User: The target is an ADP ribosyltransferase domain-containing protein from Eubacterium.

Target sequence: MFKEGKGADEVKKIVEGGLNKAFVNELLEILKQKRITLDEFNNLRLRDVAELTDSEKEILKFIRNSVPMPNENTLMQKVITVEDIEKYLNGTYTQVGGCVTRAIDVENLKTYDDLYKGLRLDYPESVFNPTEDDVMGMIRFTTEDFKKITIPYRTEMGGNASGETPFTGNGFTKATNGNIIPEFQCSKYIDIKDGAQLIELRKDGTEKLRAIYDKDTKKFVEIKR

Starting minibinder: MREEAFERAREAFLAYMAGEGISPKRARRIYDSLKFLYEKFHGQEDFEEAFRRLTPRGREIYRLFDRLVNGDYSEETFRRLLAFYR

Predicted structure:
Amino acid sequence: MFKEGKGADEVKKIVEGGLNKAFVNELLEILKQKRITLDEFNNLRLRDVAELTDSEKEILKFIRNSVPMPNENTLMQKVITVEDIEKYLNGTYTQVGGCVTRAIDVENLKTYDDLYKGLRLDYPESVFNPTEDDVMGMIRFTTEDFKKITIPYRTEMGGNASGETPFTGNGFTKATNGNIIPEFQCSKYIDIKDGAQLIELRKDGTEKLRAIYDKDTKKFVEIKR
Amino acid sequence: MREEAFERAREAFLAYMAGEGISPKRARRIYDSLKFLYEKFHGQEDFEEAFRRLTPRGREIYRLFDRLVNGDYSEETFRRLLAFYR
């Protein structure tokens, strides 16, 4: 008789927490290899790094180091402000920088509020303002600069990144709605490939494709209505 | 002075947008977006090269905002600038 109850329950808990099914399978395989339960992993990733023992840090380091890294074909997603949509449309911005995710890791985050909370865009100095903004922008893209996309880690976790709360420095978001999302960062700015999509996301989750990146002109070309 | 021209342009365009029913907060954000584009390119040593790198949308916005800063408070200028944000 096939025993699937325990594994199925863990997948369900992770999916209900908003984590994409593809990474869920990767995470569960890592947890099985390390003989760590999902509850133990959540306990580790949600605590302040200062509260972790050296042994607990090594476990968390192993899990984060097992997260699949992007390659030249990995669809990435960058969330941008409504003001940045205009900067891409008018040509003042042509590259991507800062924090990004694999698109598959956030595909279950459908609405403005899902992304706002899931990616911790609610930090004190955030340029995102859900009370004033009716829309958010997204760029879905691939890049030949994929090696410039890494997971940022605090010094205590073996890296050299720093940041204010909500930056965890352990490789995963500490989302207010319980989402488990691998956090990536671009080293400076990166070029994007032909066909990248500039998307306007409304609060109800409706997406409007605004422009497509054209490698020949190195600009987003507006979609005519 | 440039700063005085910006302030007069700001006041005129905000008044126009208020007449169009646009909230004060949204109107300020629209103006700030237009000024950001303008200031990024105006007076740059490599302006002509940088201007060519803008999209057609970006070039038209720059030209219209330049008219506004130089005192063109016509409804046509305001309408065309606002159209990019509707």

Expert: All structures and binding effects here are computed estimates, untested by experiment.

User: Were the binder to carry Y85W, how would it fare against the starting design?

Expert: Likely far worse. Binder Tyr85, in helix 5, rests against target Glu86. The larger tryptophan may fit poorly in this setting, but the variant has no reliable bound model to confirm that.

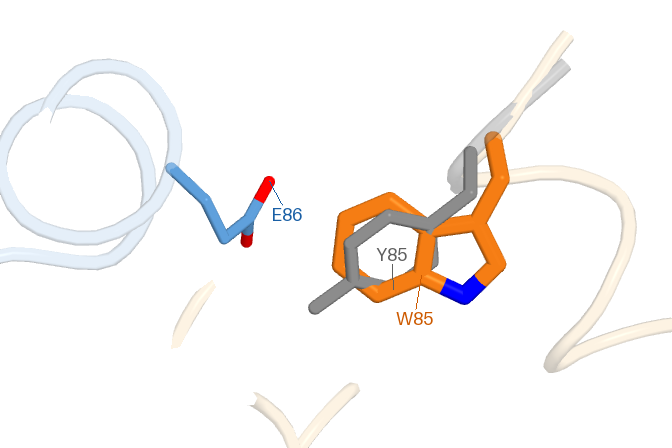
Y85W overlaid on the earlier pose, with the old side chain gray, the new one orange and target Glu86 blue. Here and below, any dashes link polar atoms that lie close in one sampled model; only those that persist from model to model count as bonds in the text.

User: Does R52Q with R59Y enhance binding?

Expert: No, predicted binding drops sharply. Binder Arg52 makes a backbone hydrogen bond to target Lys219, while binder Arg59 puts a like charge near that lysine. Relieving repulsion sounds helpful, but the variant cannot be placed confidently, and the old contacts don't explain the loss.

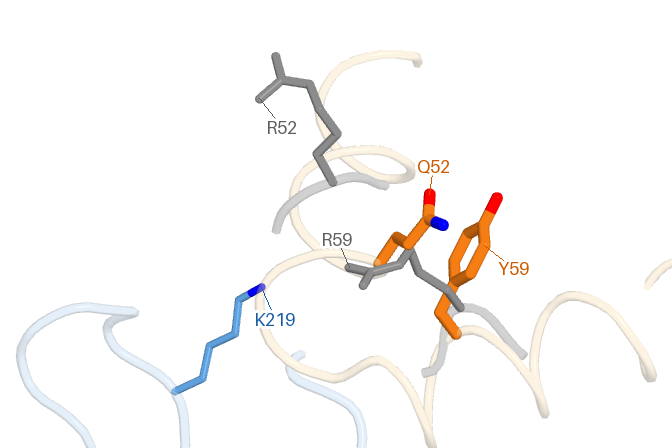
R52Q and R59Y overlaid on the earlier pose beside target Lys219.

User: Do R53Y, L54A and R59M give the target a stronger partner?

Expert: No, a much weaker one is predicted, with no dependable pose. Binder Arg53, ending helix 3, and Leu54, in the following loop, both make backbone hydrogen bonds to target Lys219. New side chains might disturb that turn, though their effects can't be separated from that of R59M.

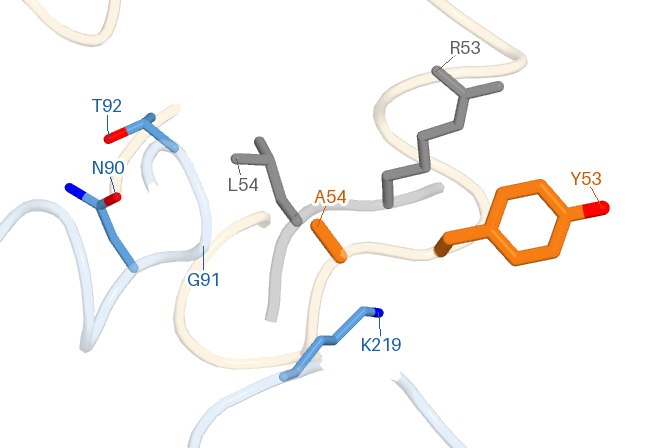
R53Y and L54A overlaid on the earlier pose near target Asn90, Gly91, Thr92 and Lys219.

User: How would the binder fare with R29Q and T55S?

Expert: Likely far worse, and its placement becomes uncertain. Binder Arg29, in helix 2, forms salt bridges with target Glu83 and Asp133, which neutral glutamine cannot do. The binder's loop residue Thr55 hydrogen-bonds to the backbone of target Leu89 and Asn90 and lies against Asn90 and Lys219. Serine keeps the hydroxyl but lacks the methyl, so lost charge or lost packing could be responsible.

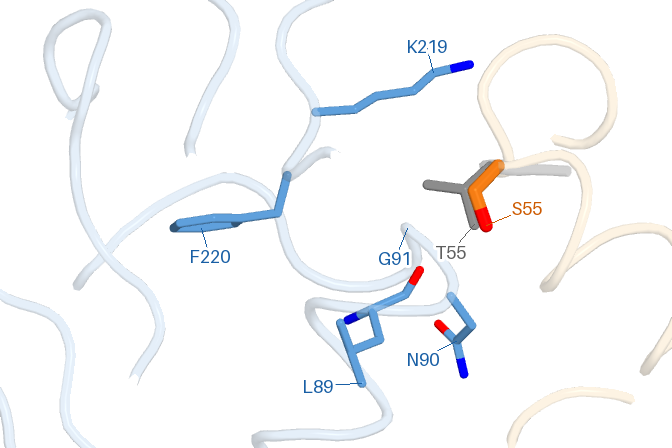
T55S overlaid on the earlier pose near target Leu89, Asn90 and Lys219.

User: Does combining F36N, R53K and R57Q enhance binding?

Expert: No, it greatly reduces predicted binding and leaves no trustworthy pose. Binder Phe36 touches target Lys87, and binder Arg57, in helix 4, forms salt bridges with target Glu86 and Glu222. Losing the ring or those bridges plausibly costs more than R53K, which keeps its charge, but this step isolates none of them.

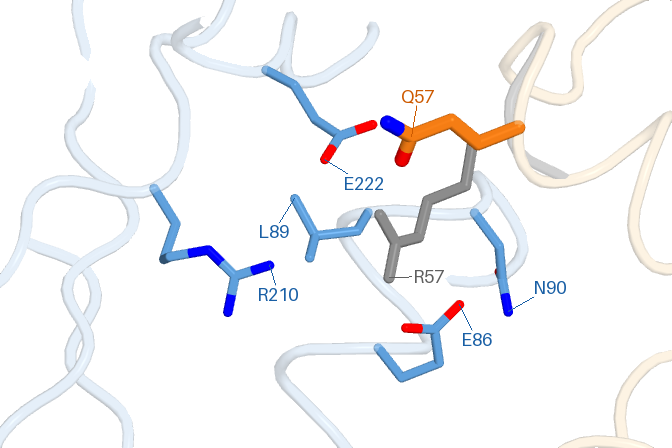
R57Q overlaid on the earlier pose among target Glu86, Leu89, Arg210 and Glu222.

User: Does I61Q give the target a stronger partner?

Expert: Yes, a stronger one is predicted, and it becomes the current lead. Binder Ile61, in helix 4, only grazes target Glu86. Glutamine's amide hydrogen-bonds to target Glu86 and Asn90 and sits against both, apparently suiting this polar patch better than a hydrocarbon does.

Elsewhere, binder Ser23 gains a hydrogen bond to target Glu132, binder Arg26 a salt bridge to target Glu83, and binder Phe36 contact with target Tyr93. Binder Lys25 loses its bridge to Glu132.

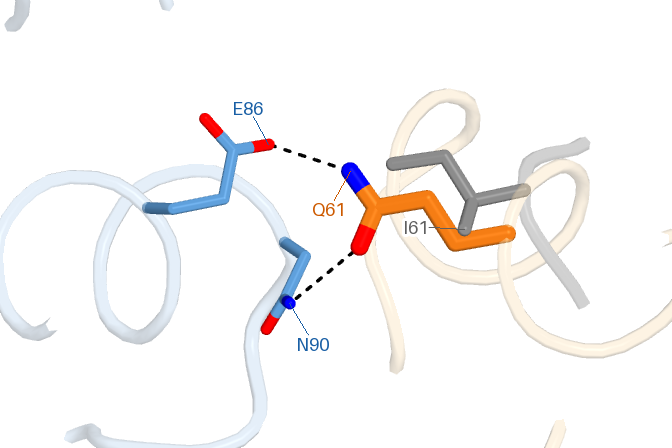
I61Q with target Glu86 and Asn90.

User: Were the binder also to carry R2S and K25R, how would it compare with the current lead?

Expert: Likely far better, so both substitutions carry forward. Binder Lys25, in helix 2, merely brushes target Asn129 and Glu132. Arginine settles against both, hydrogen-bonds to the backbone of target Val127 and forms a salt bridge with target Asp133, which binder Arg29 gives up. Its broad guanidinium group can engage several partners and probably explains the gain, since binder position 2 makes no lasting contact either way.

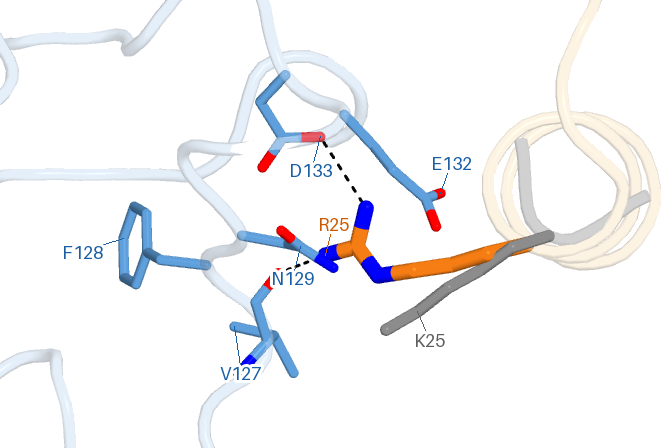
K25R with target Val127, Asn129, Glu132 and Asp133.

User: Does the variant with R25K, R53E and Y85F enhance binding?

Expert: No, modeled binding falls steeply. Binder Lys25 keeps the bridge to target Asp133 but loses target Val127 and Asn129. Binder Phe85, lacking tyrosine's hydroxyl, still touches target Glu86 but no longer Glu83. The binder's Ser23 hydrogen bond and Arg26 salt bridge also disappear. A new salt bridge from binder Glu53 to target Lys219 apparently cannot compensate.

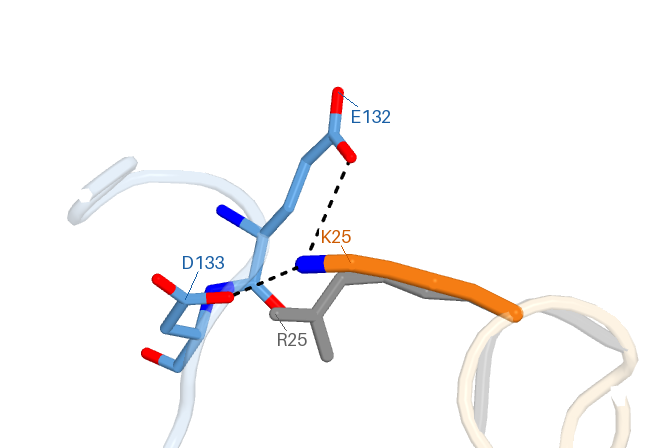
R25K near target Glu132 and Asp133, with the old binder overlaid on the new pose.

User: Do F36A, R53L and Q61L make a stronger partner?

Expert: No, a far weaker one is expected, without a reliable pose. Leucine cannot make binder Gln61's hydrogen bonds to target Glu86 and Asn90, and alanine removes the binder ring that meets target Tyr93. Either could hurt, as could R53L.

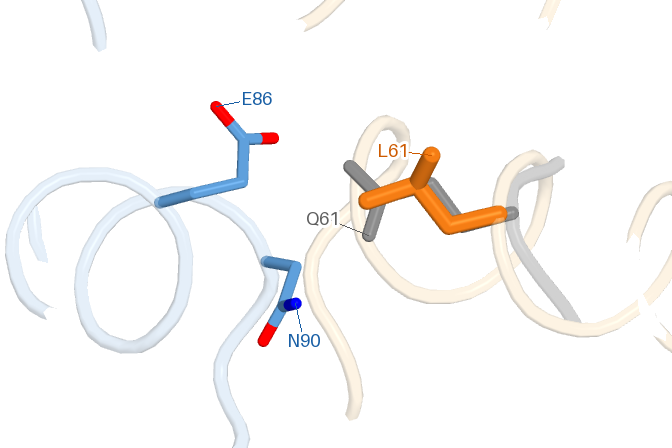
Q61L overlaid on the earlier pose beside target Glu86 and Asn90.

User: How would F78L fare?

Expert: Likely on par with the current lead, which stays. Neither side chain at binder position 78, in helix 5, touches the target consistently. Binder Arg57 loses its packing against target Glu222 at no evident cost.

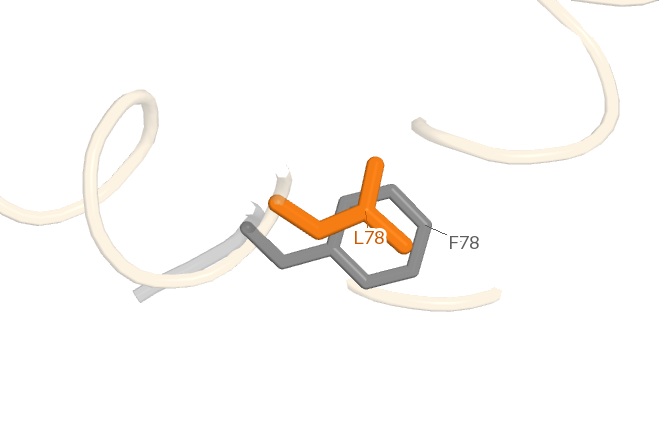
F78L, with no target residue close enough to draw.

User: Does R29E with R53E enhance binding?

Expert: No, predicted binding is much reduced, and no convincing pose emerges. In the current lead, binder Arg29 hydrogen-bonds to target Thr81 and pairs with Glu83. Glutamate would set negative charge against negative charge, a plausible cause, although R53E may contribute.

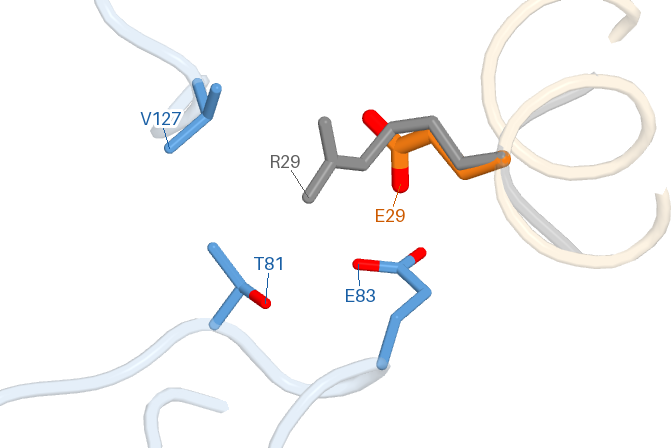
R29E overlaid on the earlier pose near target Thr81, Glu83 and Val127.

User: Do R57Q and Y85L give the target a stronger partner?

Expert: No, the prediction is a much weaker one, with uncertain placement. Glutamine again removes the charge behind binder Arg57's bridges to target Glu86 and Glu222, while leucine replaces the binder ring lying against target Glu83 and Glu86. Both losses may matter.

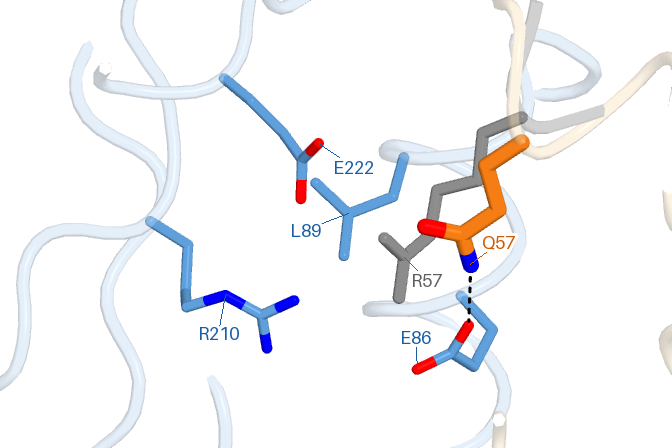
R57Q with target Glu86, Leu89, Arg210 and Glu222.

User: Were the binder to carry P56E, T77V and Y85W, how would it fare?

Expert: Likely better, and all three enter the current lead. Binder Trp85 lies against target Glu83 and Glu86, as tyrosine does, while binder positions 56 and 77 make no steady contact before or after. Binder Lys40 gains a hydrogen bond to target Thr92's backbone, and binder Arg57 and Gln61 close against target Asn90. Meanwhile, binder Phe36 leaves target Tyr93, and binder Arg53 loses its bond to target Lys219.

Y85W alone fares badly in the starting design, so context seems to matter. Replacing proline at the start of helix 4 might adjust the fit, but no single substitution can take the credit.

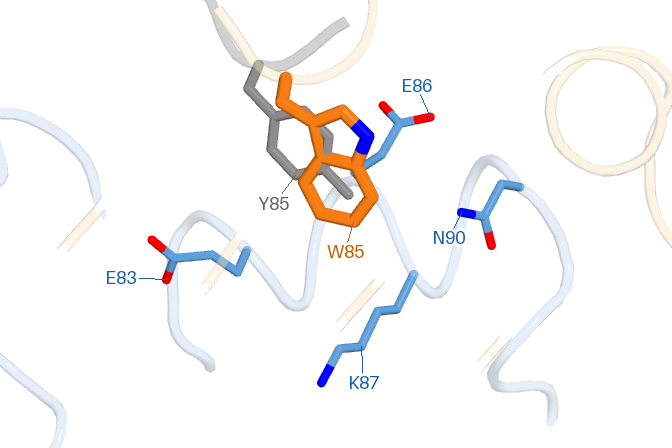
Y85W with target Glu83, Glu86, Lys87 and Asn90.

User: Does R59Q enhance binding?

Expert: No, predicted binding is essentially unaltered, so binder Arg59 stays. Glutamine removes the like charge near target Lys219 and forms no lasting contact, suggesting that the repulsion costs little.

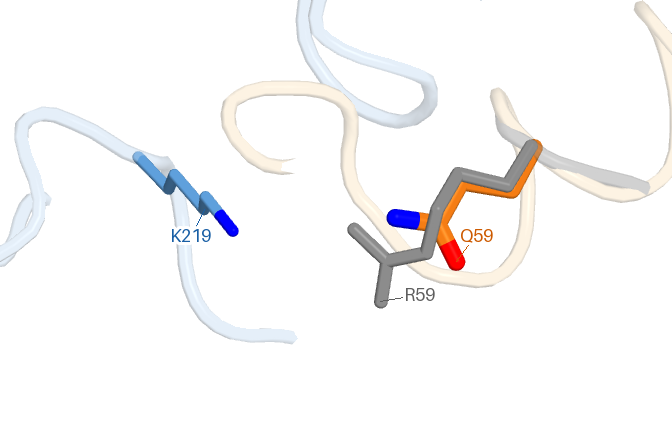
R59Q beside target Lys219.

User: Does R53Q make a stronger partner?

Expert: No, a roughly equivalent one is predicted, and the current lead stands. Binder Arg53 now only skims target Lys219, as does glutamine, so its charge seems dispensable here.

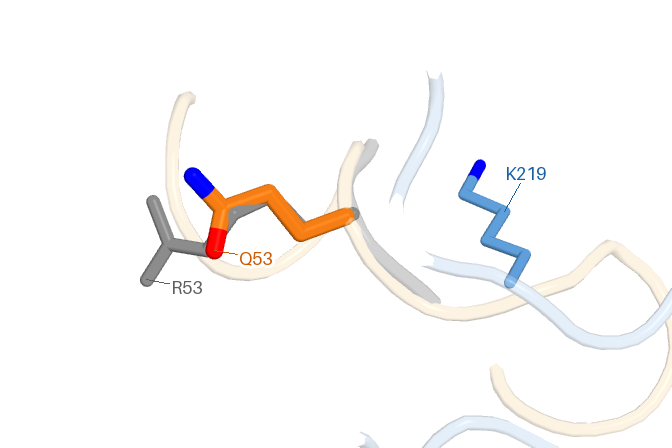
R53Q beside target Lys219.

User: Which design is best overall?

Expert: The one carrying R2S, K25R, P56E, I61Q, T77V and Y85W. It has a confidently modeled interface and is predicted to bind far better than the start.

Its sequence: MSEEAFERAREAFLAYMAGEGISPRRARRIYDSLKFLYEKFHGQEDFEEAFRRLTERGREQYRLFDRLVNGDYSEEVFRRLLAFWR

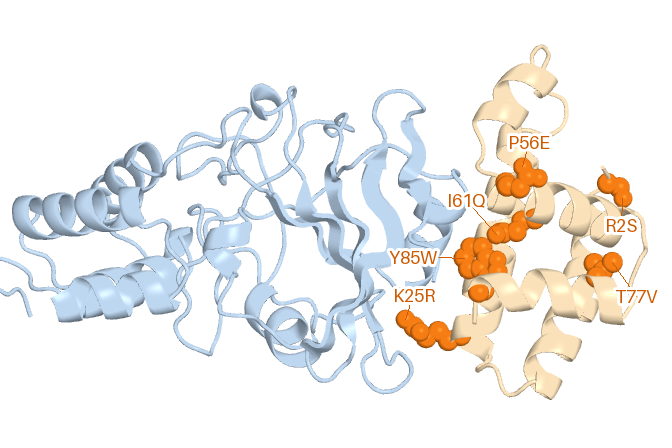
The final complex, with the target pale blue, the binder pale orange and side chains that differ from the start as orange spheres.

User: What does this target want from a binder?

Expert: The predictions favor arginines along binder helix 2: Arg25 reaching target Glu132, Asp133 and the Val127 backbone, and Arg26 and Arg29 pairing with target Glu83. On binder helix 4, they favor Arg57 bridging target Glu86 and Glu222, and Gln61 hydrogen-bonding to target Glu86 and Asn90. That glutamine is the only gain traced to a single substitution.

The favored design also holds binder Arg52, Leu54 and Thr55 against target Lys219, with Thr55 bonding to the target backbone at Leu89 and Asn90, and keeps aromatic rings at binder positions 36 and 85.

The predictions argue against removing positive charge at binder position 29 or 57, using lysine at 25, putting a hydrophobic residue at 61, or shrinking 36, 54, 55 or 85, though most of that evidence comes from combined substitutions. Neutralizing binder Arg53 or Arg59 alone offers no expected gain.